Nanobody design against a Pseudoteredinibacter UPF0102 protein

The target is HNR48_003027, a UPF0102 family protein from Pseudoteredinibacter. The sequence used here may represent a single domain of it.

Target sequence: MRRQKNTQEQGAEQERLAAGYLRQQGLQLQERNYLCPHGEIDLIMQSESEWVFVEVRSRRLSQFSTALESIGPQKQQRLLRSAEHFLASRQISDAPCRFDVVAISLLPDGRSDIEWLPNAFGA

The binder is a 120-residue nanobody, numbered sequentially along its chain rather than by an antibody scheme.

Starting nanobody: QVQLQESGGGLVQAGGSLRLSCAASGSISSANRMGWYRQAPGKQRELVAHSTRNGRTYYADSVKGRFTISRDNAKNTVYLQMNSLKPEDTAVYYCNALLLSGGGQFYVYWGQGTQVTVSS

Backbone model:
Amino acid sequence: MRRQKNTQEQGAEQERLAAGYLRQQGLQLQERNYLCPHGEIDLIMQSESEWVFVEVRSRRLSQFSTALESIGPQKQQRLLRSAEHFLASRQISDAPCRFDVVAISLLPDGRSDIEWLPNAFGA
Amino acid sequence: QVQLQESGGGLVQAGGSLRLSCAASGSISSANRMGWYRQAPGKQRELVAHSTRNGRTYYADSVKGRFTISRDNAKNTVYLQMNSLKPEDTAVYYCNALLLSGGGQFYVYWGQGTQVTVSS
Repeated sequence: MRRQKNTQEQGAEQERLAAGYLRQQGLQLQERNYLCPHGEIDLIMQSESEWVFVEVRSRRLSQFSTALESIGPQKQQRLLRSAEHFLASRQISDAPCRFDVVAISLLPDGRSDIEWLPNAFGA
Repeated sequence: QVQLQESGGGLVQAGGSLRLSCAASGSISSANRMGWYRQAPGKQRELVAHSTRNGRTYYADSVKGRFTISRDNAKNTVYLQMNSLKPEDTAVYYCNALLLSGGGQFYVYWGQGTQVTVSS
């Protein structure tokens, strides 16, 4: 078996893949790995009309499970508080916001499959 | 449009109390979350407390046990009872509201702020 990249290298690579994919879809990257007292947001993107807060998920799909396992209620609250912290820091008001998920699955043949779920969960 | 109006700020001695109010007006059908942030000079705006429509609350560690948030959903109003005030609580306090809209979007709104000054 090939040596796996360490977790930090895997995470950074997958975030780069997700950011690149979303840019191809017309979104603009605003921040990566936004950290605040309430948690972390993997990517903060902007469309022409919305702030888009992105959770990047990854899994190796050697079985039935998918990278789209639901994000639990506690993590959803941490993500929402983190998004609010970002909006507060930039004094952003009355602007539409949403949460998206980008799932990156490593297929058995070594290819990566990228799935974008807009509006994946609400506040 | 949604408009938020804070009131109740002022000057108070350390150990004293203040009660802040924030009334929401406009096209607001009961915000999913209302709360309070504060910003001291030269610092980032920080979360103090919020309350959901269902009555779930959150408090920053620095204010737990001293501050109490409450809501009157019929009046679209949120209150912050601030007890045992310390000079470190001196800041502009901003009301905020979070609204969900159709299609999974959300919006965050801010008031203009009310000054709280705690003298030593």

The site on the target combines a helical face (Q77, L80, R81, E84, H85, L87 and A88) with strand residues F53 and C97 to F99. Loops contribute P37, H38, E50, I92 to P96 and the C-terminal stretch N119 to A123. All structures and outcomes here are computed predictions, and none has been tested at the bench. Each mutant carries one substitution in the nanobody and is compared with the working design, meaning the best design up to that point.

1. Under the Y109A substitution, interaction with the target is predicted to be strongly disfavoured. In the starting design, Y109 of CDR3 lies against target D94 and hydrogen-bonds to it. Alanine has neither the ring nor a side-chain donor, and the mutant cannot be placed reliably on the target. Losing this contact with the aspartate is the likely cause, so Y109 stays.

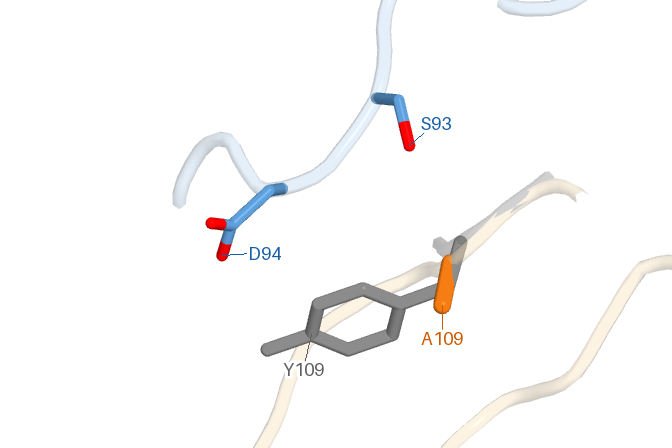
Y109A laid onto the earlier design's pose near target S93 and D94, with the old side chain in gray, the new one in orange and target residues in blue. Only one of the repeated predictions is pictured each time, with dashes for its possible hydrogen bonds; a bond that most other predictions lack is treated as absent in the text.

2. Bottom line on F106V: much poorer predicted binding. F106, in CDR3, nestles among target F53, L80, C97, R98 and F99, and its backbone hydrogen-bonds to that of C97. With valine, no dependable binding arrangement emerges. A short, branched side chain probably cannot fill this largely nonpolar pocket as the phenyl ring does. The substitution is dropped.

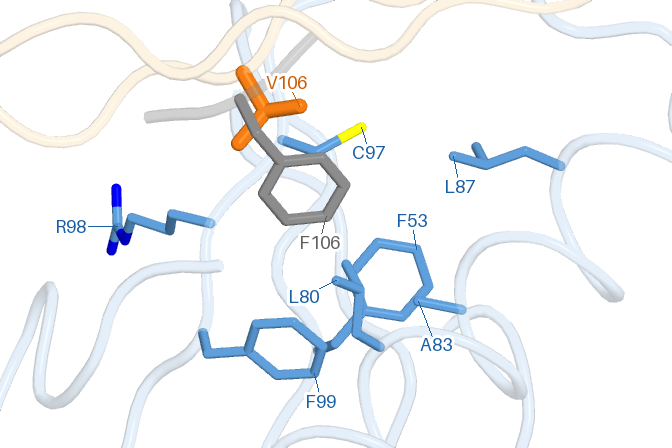
F106V laid onto the earlier design's pose, among target F53, L80, A83, L87, C97, R98 and F99.

3. According to the prediction, Y107L makes the binder far worse at holding the target. The CDR3 tyrosine rests along target D94, A95 and P96, whereas the leucine mutant has no well-defined position. Flat aromatic rings often stack well against proline and peptide backbone, and a branched aliphatic group may fit that surface badly. Y107 is retained.

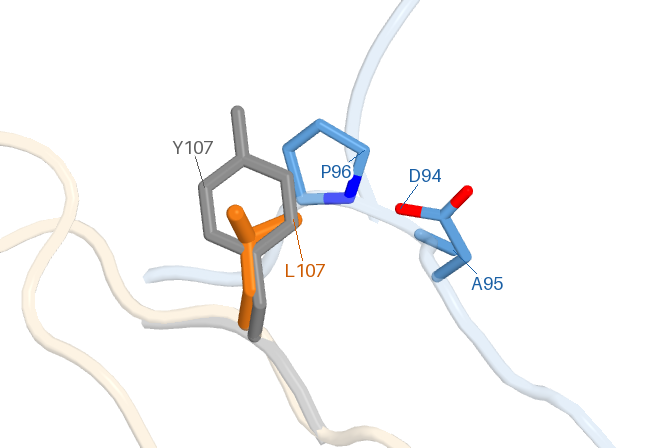
Y107L beside target D94, A95 and P96.

4. For binding to the target, H50K is predicted to be harmful. H50 in CDR2 sits against target R81, and with lysine there the placement of the nanobody becomes uncertain. Histidine is usually neutral and can lie alongside an arginine, while lysine brings a positive charge that plausibly repels it. The working design keeps H50.

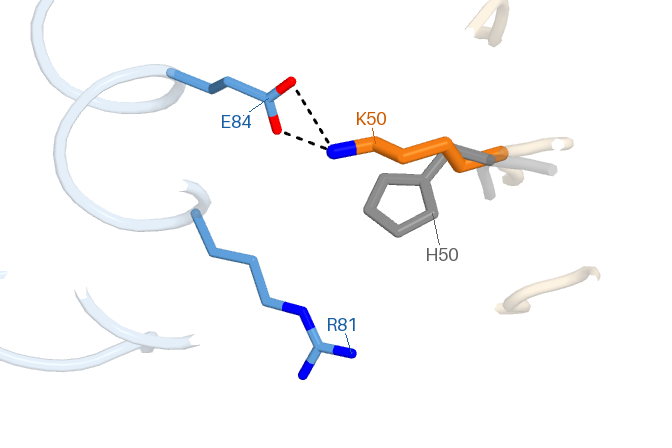
H50K near target R81 and E84.

5. For this binder, L98M is computed to be roughly binding-neutral. L98 in CDR3 only grazes target L80, E84 and A123. Methionine makes fuller contact with L80 and E84, and binder N96 gains a hydrogen bond to target E84. These additions bring no clear advantage, though the position evidently accepts a flexible side chain of similar size. Leucine stays.

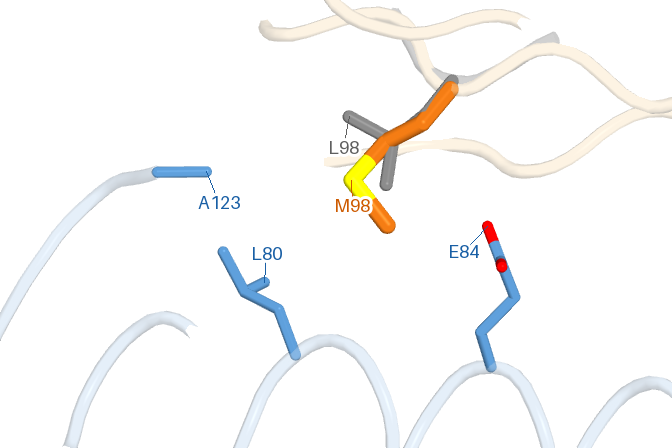
L98M with target L80, E84 and A123.

6. If I had to sum up the prediction for F106Y, it would be much worse. Tyrosine adds just a hydroxyl to the ring that sits among target F53, L80 and C97 to F99, yet the mutant has no trustworthy fit. The pocket may lack either room or a hydrogen-bond partner for that group. Together with the valine result, this suggests a need for both the right shape and a nonpolar tip. F106 remains.

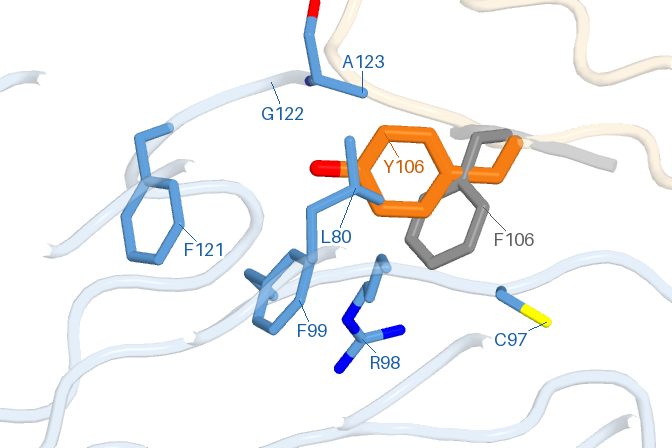
F106Y laid onto the earlier design's pose, with target L80, C97 to F99 and F121 to A123.

7. Under the Y109H substitution, interaction with the target is expected to be essentially unaffected. Histidine reproduces both the close contact and the hydrogen bond that tyrosine makes with target D94. Set beside the alanine mutant, this suggests that the position needs a ring able to donate a hydrogen bond, and that either residue will serve. With nothing gained, tyrosine is kept.

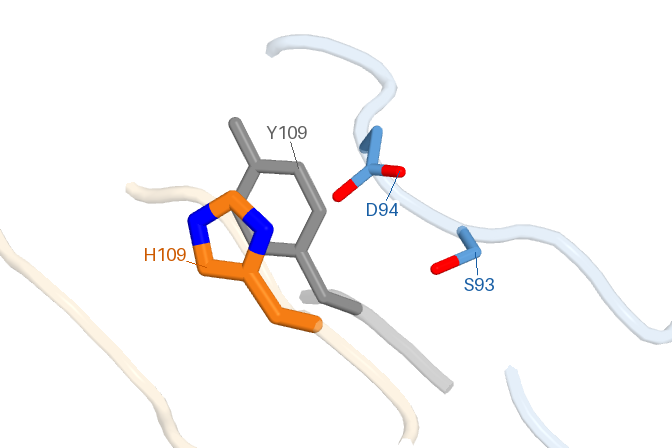
Y109H next to target S93 and D94.

8. Bottom line on G104S: predicted binding is about the same. G104 in CDR3 brushes target C97, R98 and N119. Serine makes similarly faint contact with C97 and N119, and now also with F121 and G122. There appears to be room for a side chain here, but serine forms no firm interaction and is not adopted.

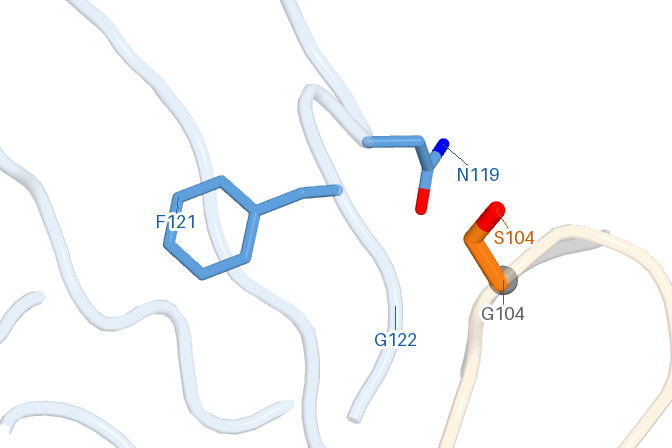
G104S near target N119, F121 and G122.

9. According to the prediction, Y58E makes the binder better at holding the target. Y58 in CDR2 leans against target R81, and glutamate replaces that contact with a salt bridge. Charge pairing probably explains the gain, and it fits the poor result for lysine at binder position 50, which faces the same arginine. Y58E enters the working design.

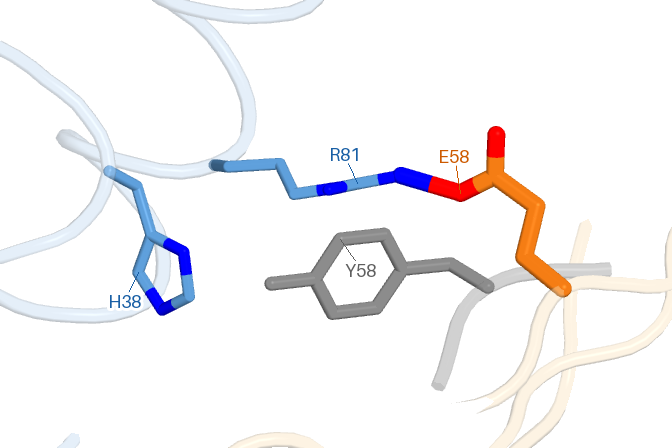
Y58E with target H38 and R81.

10. For binding to the target, T52Y is predicted to be beneficial. T52 in CDR2 has no consistent contact with the target, and tyrosine only just reaches target Q77. Elsewhere, binder Q44 comes against target P37, binder V108 and W110 settle against target E84, and W110 loses its packing with target S93. The new ring's own contact hardly explains the gain, which may come from a small shift in how the nanobody sits. The working design is now T52Y/Y58E.

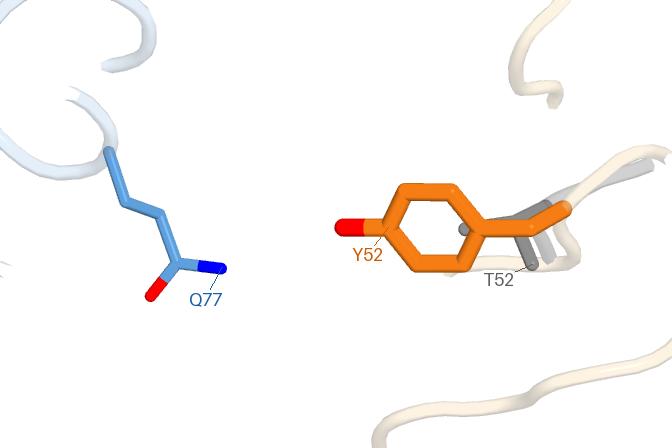
T52Y near target Q77.

11. For this binder, G104N is predicted to help binding. Where glycine only skims the surface, asparagine hydrogen-bonds to the backbone of target N119 and lies against target F121 and G122. Its binder neighbour Q105 trades packing against target E50 for packing against target P96. The amide seems to have the reach and polarity to secure the C-terminal loop, which serine did not do. The working design becomes T52Y/Y58E/G104N.

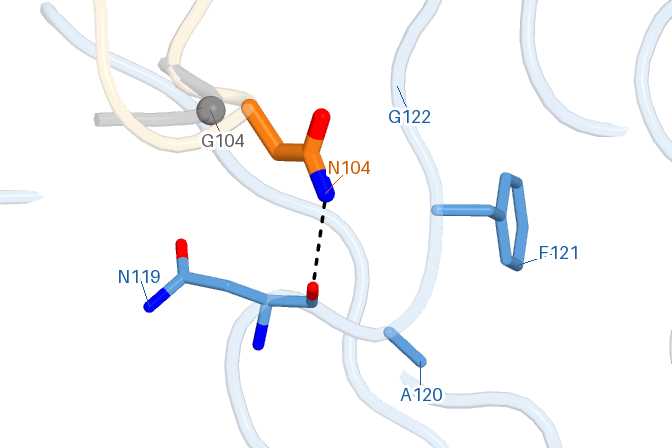
G104N alongside target N119, A120, F121 and G122.

12. Summed up, the prediction for L98F is far worse. In the current working design, L98 is in firm contact with target L80 and A123, while phenylalanine keeps only L80. Binder L100 and F106 also lose A123, although L100 picks up target G122 and binder N104 presses closer to target N119. The rigid ring may disturb the nonpolar cluster around the target's last residue, in a space that tolerated flexible methionine. L98 is retained.

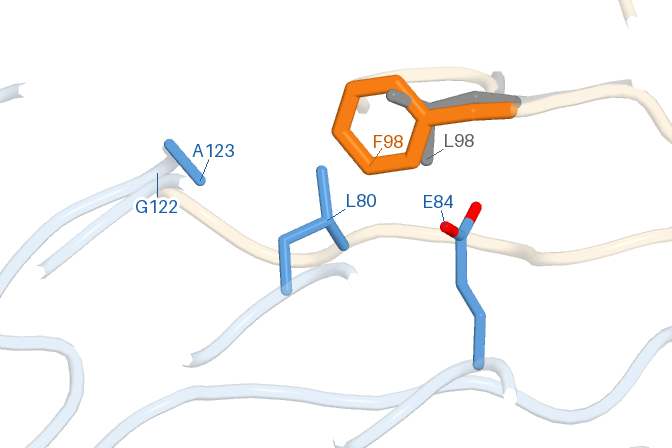
L98F among target L80, E84, G122 and A123.

13. Under the V108L substitution, interaction with the target is predicted to be disfavoured. At this CDR3 position, both residues touch target E84 and L87 and form a backbone-to-backbone hydrogen bond with target D94. The differences lie elsewhere: binder L98 loses target L80 and A123, binder W110 loses target E84, and binder R33 comes close to the like charge of target R81. The longer side chain probably nudges the nanobody out of its best fit, so valine stays.

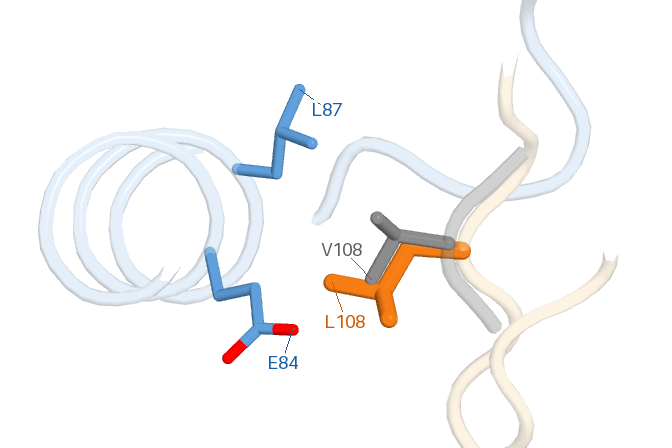
V108L against target E84 and L87.

14. Bottom line on Y107A: poorer predicted binding. Tyrosine covers target D94, A95 and P96, but alanine manages only a glancing contact with A95. Binder Q105 also loses its contact with target P96. The penalty is milder than for leucine, which was tried on the starting design, so bulk alone seems no replacement for the flat ring. Y107 is kept.

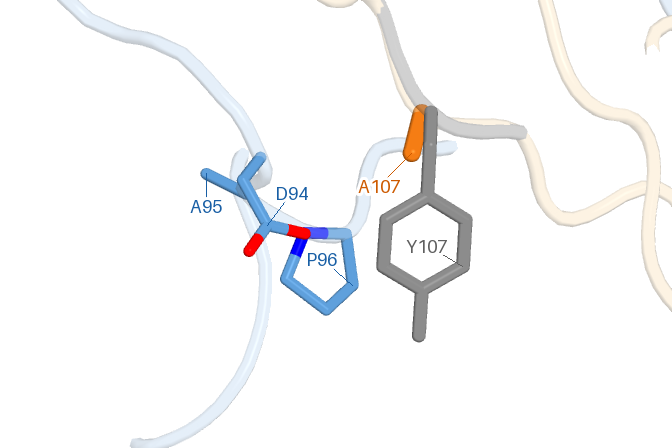
Y107A beside target D94, A95 and P96.

15. According to the prediction, N104L makes the binder much worse at holding the target. Leucine lies against target N119, F121 and G122, but the hydrogen bond to the N119 backbone is gone. Binder Q105 swings its packing from target P96 back to E50, and binder W110 loses its backbone hydrogen bond to target S93. Since leucine and asparagine are similar in size, the amide's polarity probably matters more than filling space. Leucine may also leave a backbone group covered without a partner, a cost that glycine and serine would avoid. N104 stays.

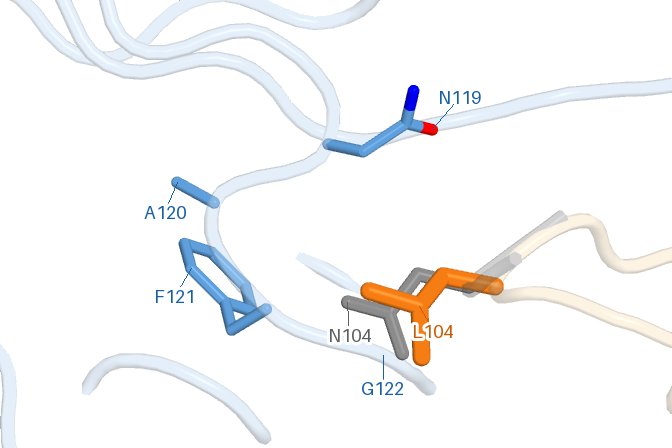
N104L alongside target N119, A120, F121 and G122.

16. For binding to the target, F106D is predicted to be very harmful. In the working design, F106 contacts target F53, L80, C97, R98, F99 and A123, whereas the aspartate mutant finds no convincing position. Aspartate both gives up the ring and puts a charge into mostly nonpolar surroundings, for which nearby target R98 apparently does not compensate. The substitution is not carried forward.

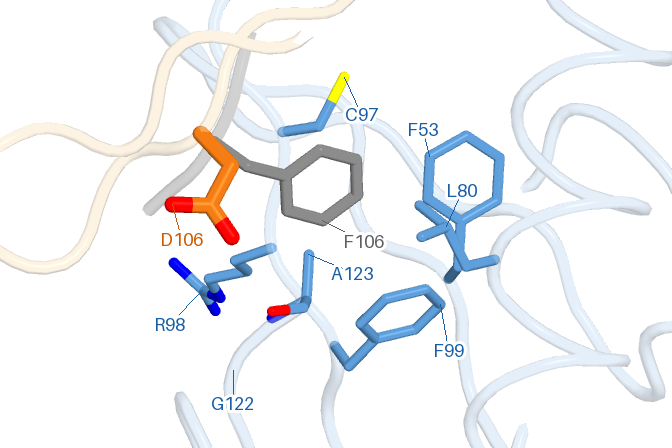
F106D laid onto the earlier design's pose, among target F53, L80, C97 to F99, G122 and A123.

The best design overall is T52Y/Y58E/G104N. It is predicted to bind far better than the starting nanobody, and its interface is modelled with confidence.

Final nanobody: QVQLQESGGGLVQAGGSLRLSCAASGSISSANRMGWYRQAPGKQRELVAHSYRNGRTEYADSVKGRFTISRDNAKNTVYLQMNSLKPEDTAVYYCNALLLSGGNQFYVYWGQGTQVTVSS

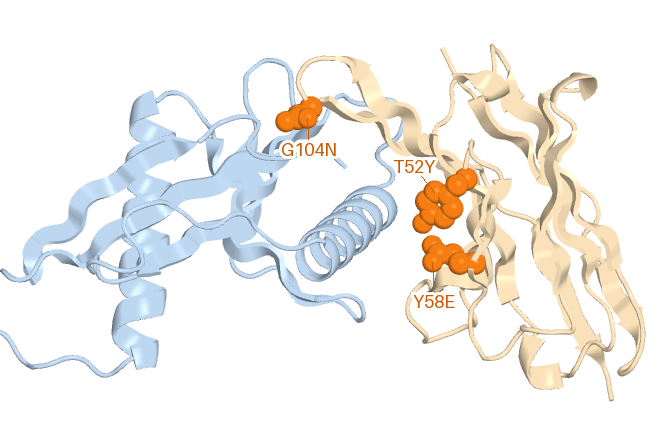
The whole final complex, with the target in pale blue, the binder in pale orange and the side chains that differ from the start as orange spheres.

For this target, the predictions favour a CDR3 anchored by phenylalanine at binder position 106, in the pocket around target F53, L80 and F99. They favour tyrosine at 107 over target D94 to P96, compact valine at 108 against the helix, and tyrosine or histidine at 109 to hydrogen-bond with target D94. Backbone hydrogen bonds from binder 106, 108 and 110 to target C97, D94 and S93 run along this segment. Toward the target's C-terminus, binder position 104 does best with an amide that reaches the N119 backbone, and position 98 with leucine or methionine.

On the helical face, the predictions favour complementary charges, with binder E58 paired to target R81 and binder R33 to target E84. Tyrosine at binder position 52 is also favoured, though for less clear reasons. They disfavour a positive charge at binder position 50 next to target R81, extra bulk at 98 or 108, leucine at 104, loss of the rings at 107 or 109, and every replacement tried for F106, even tyrosine.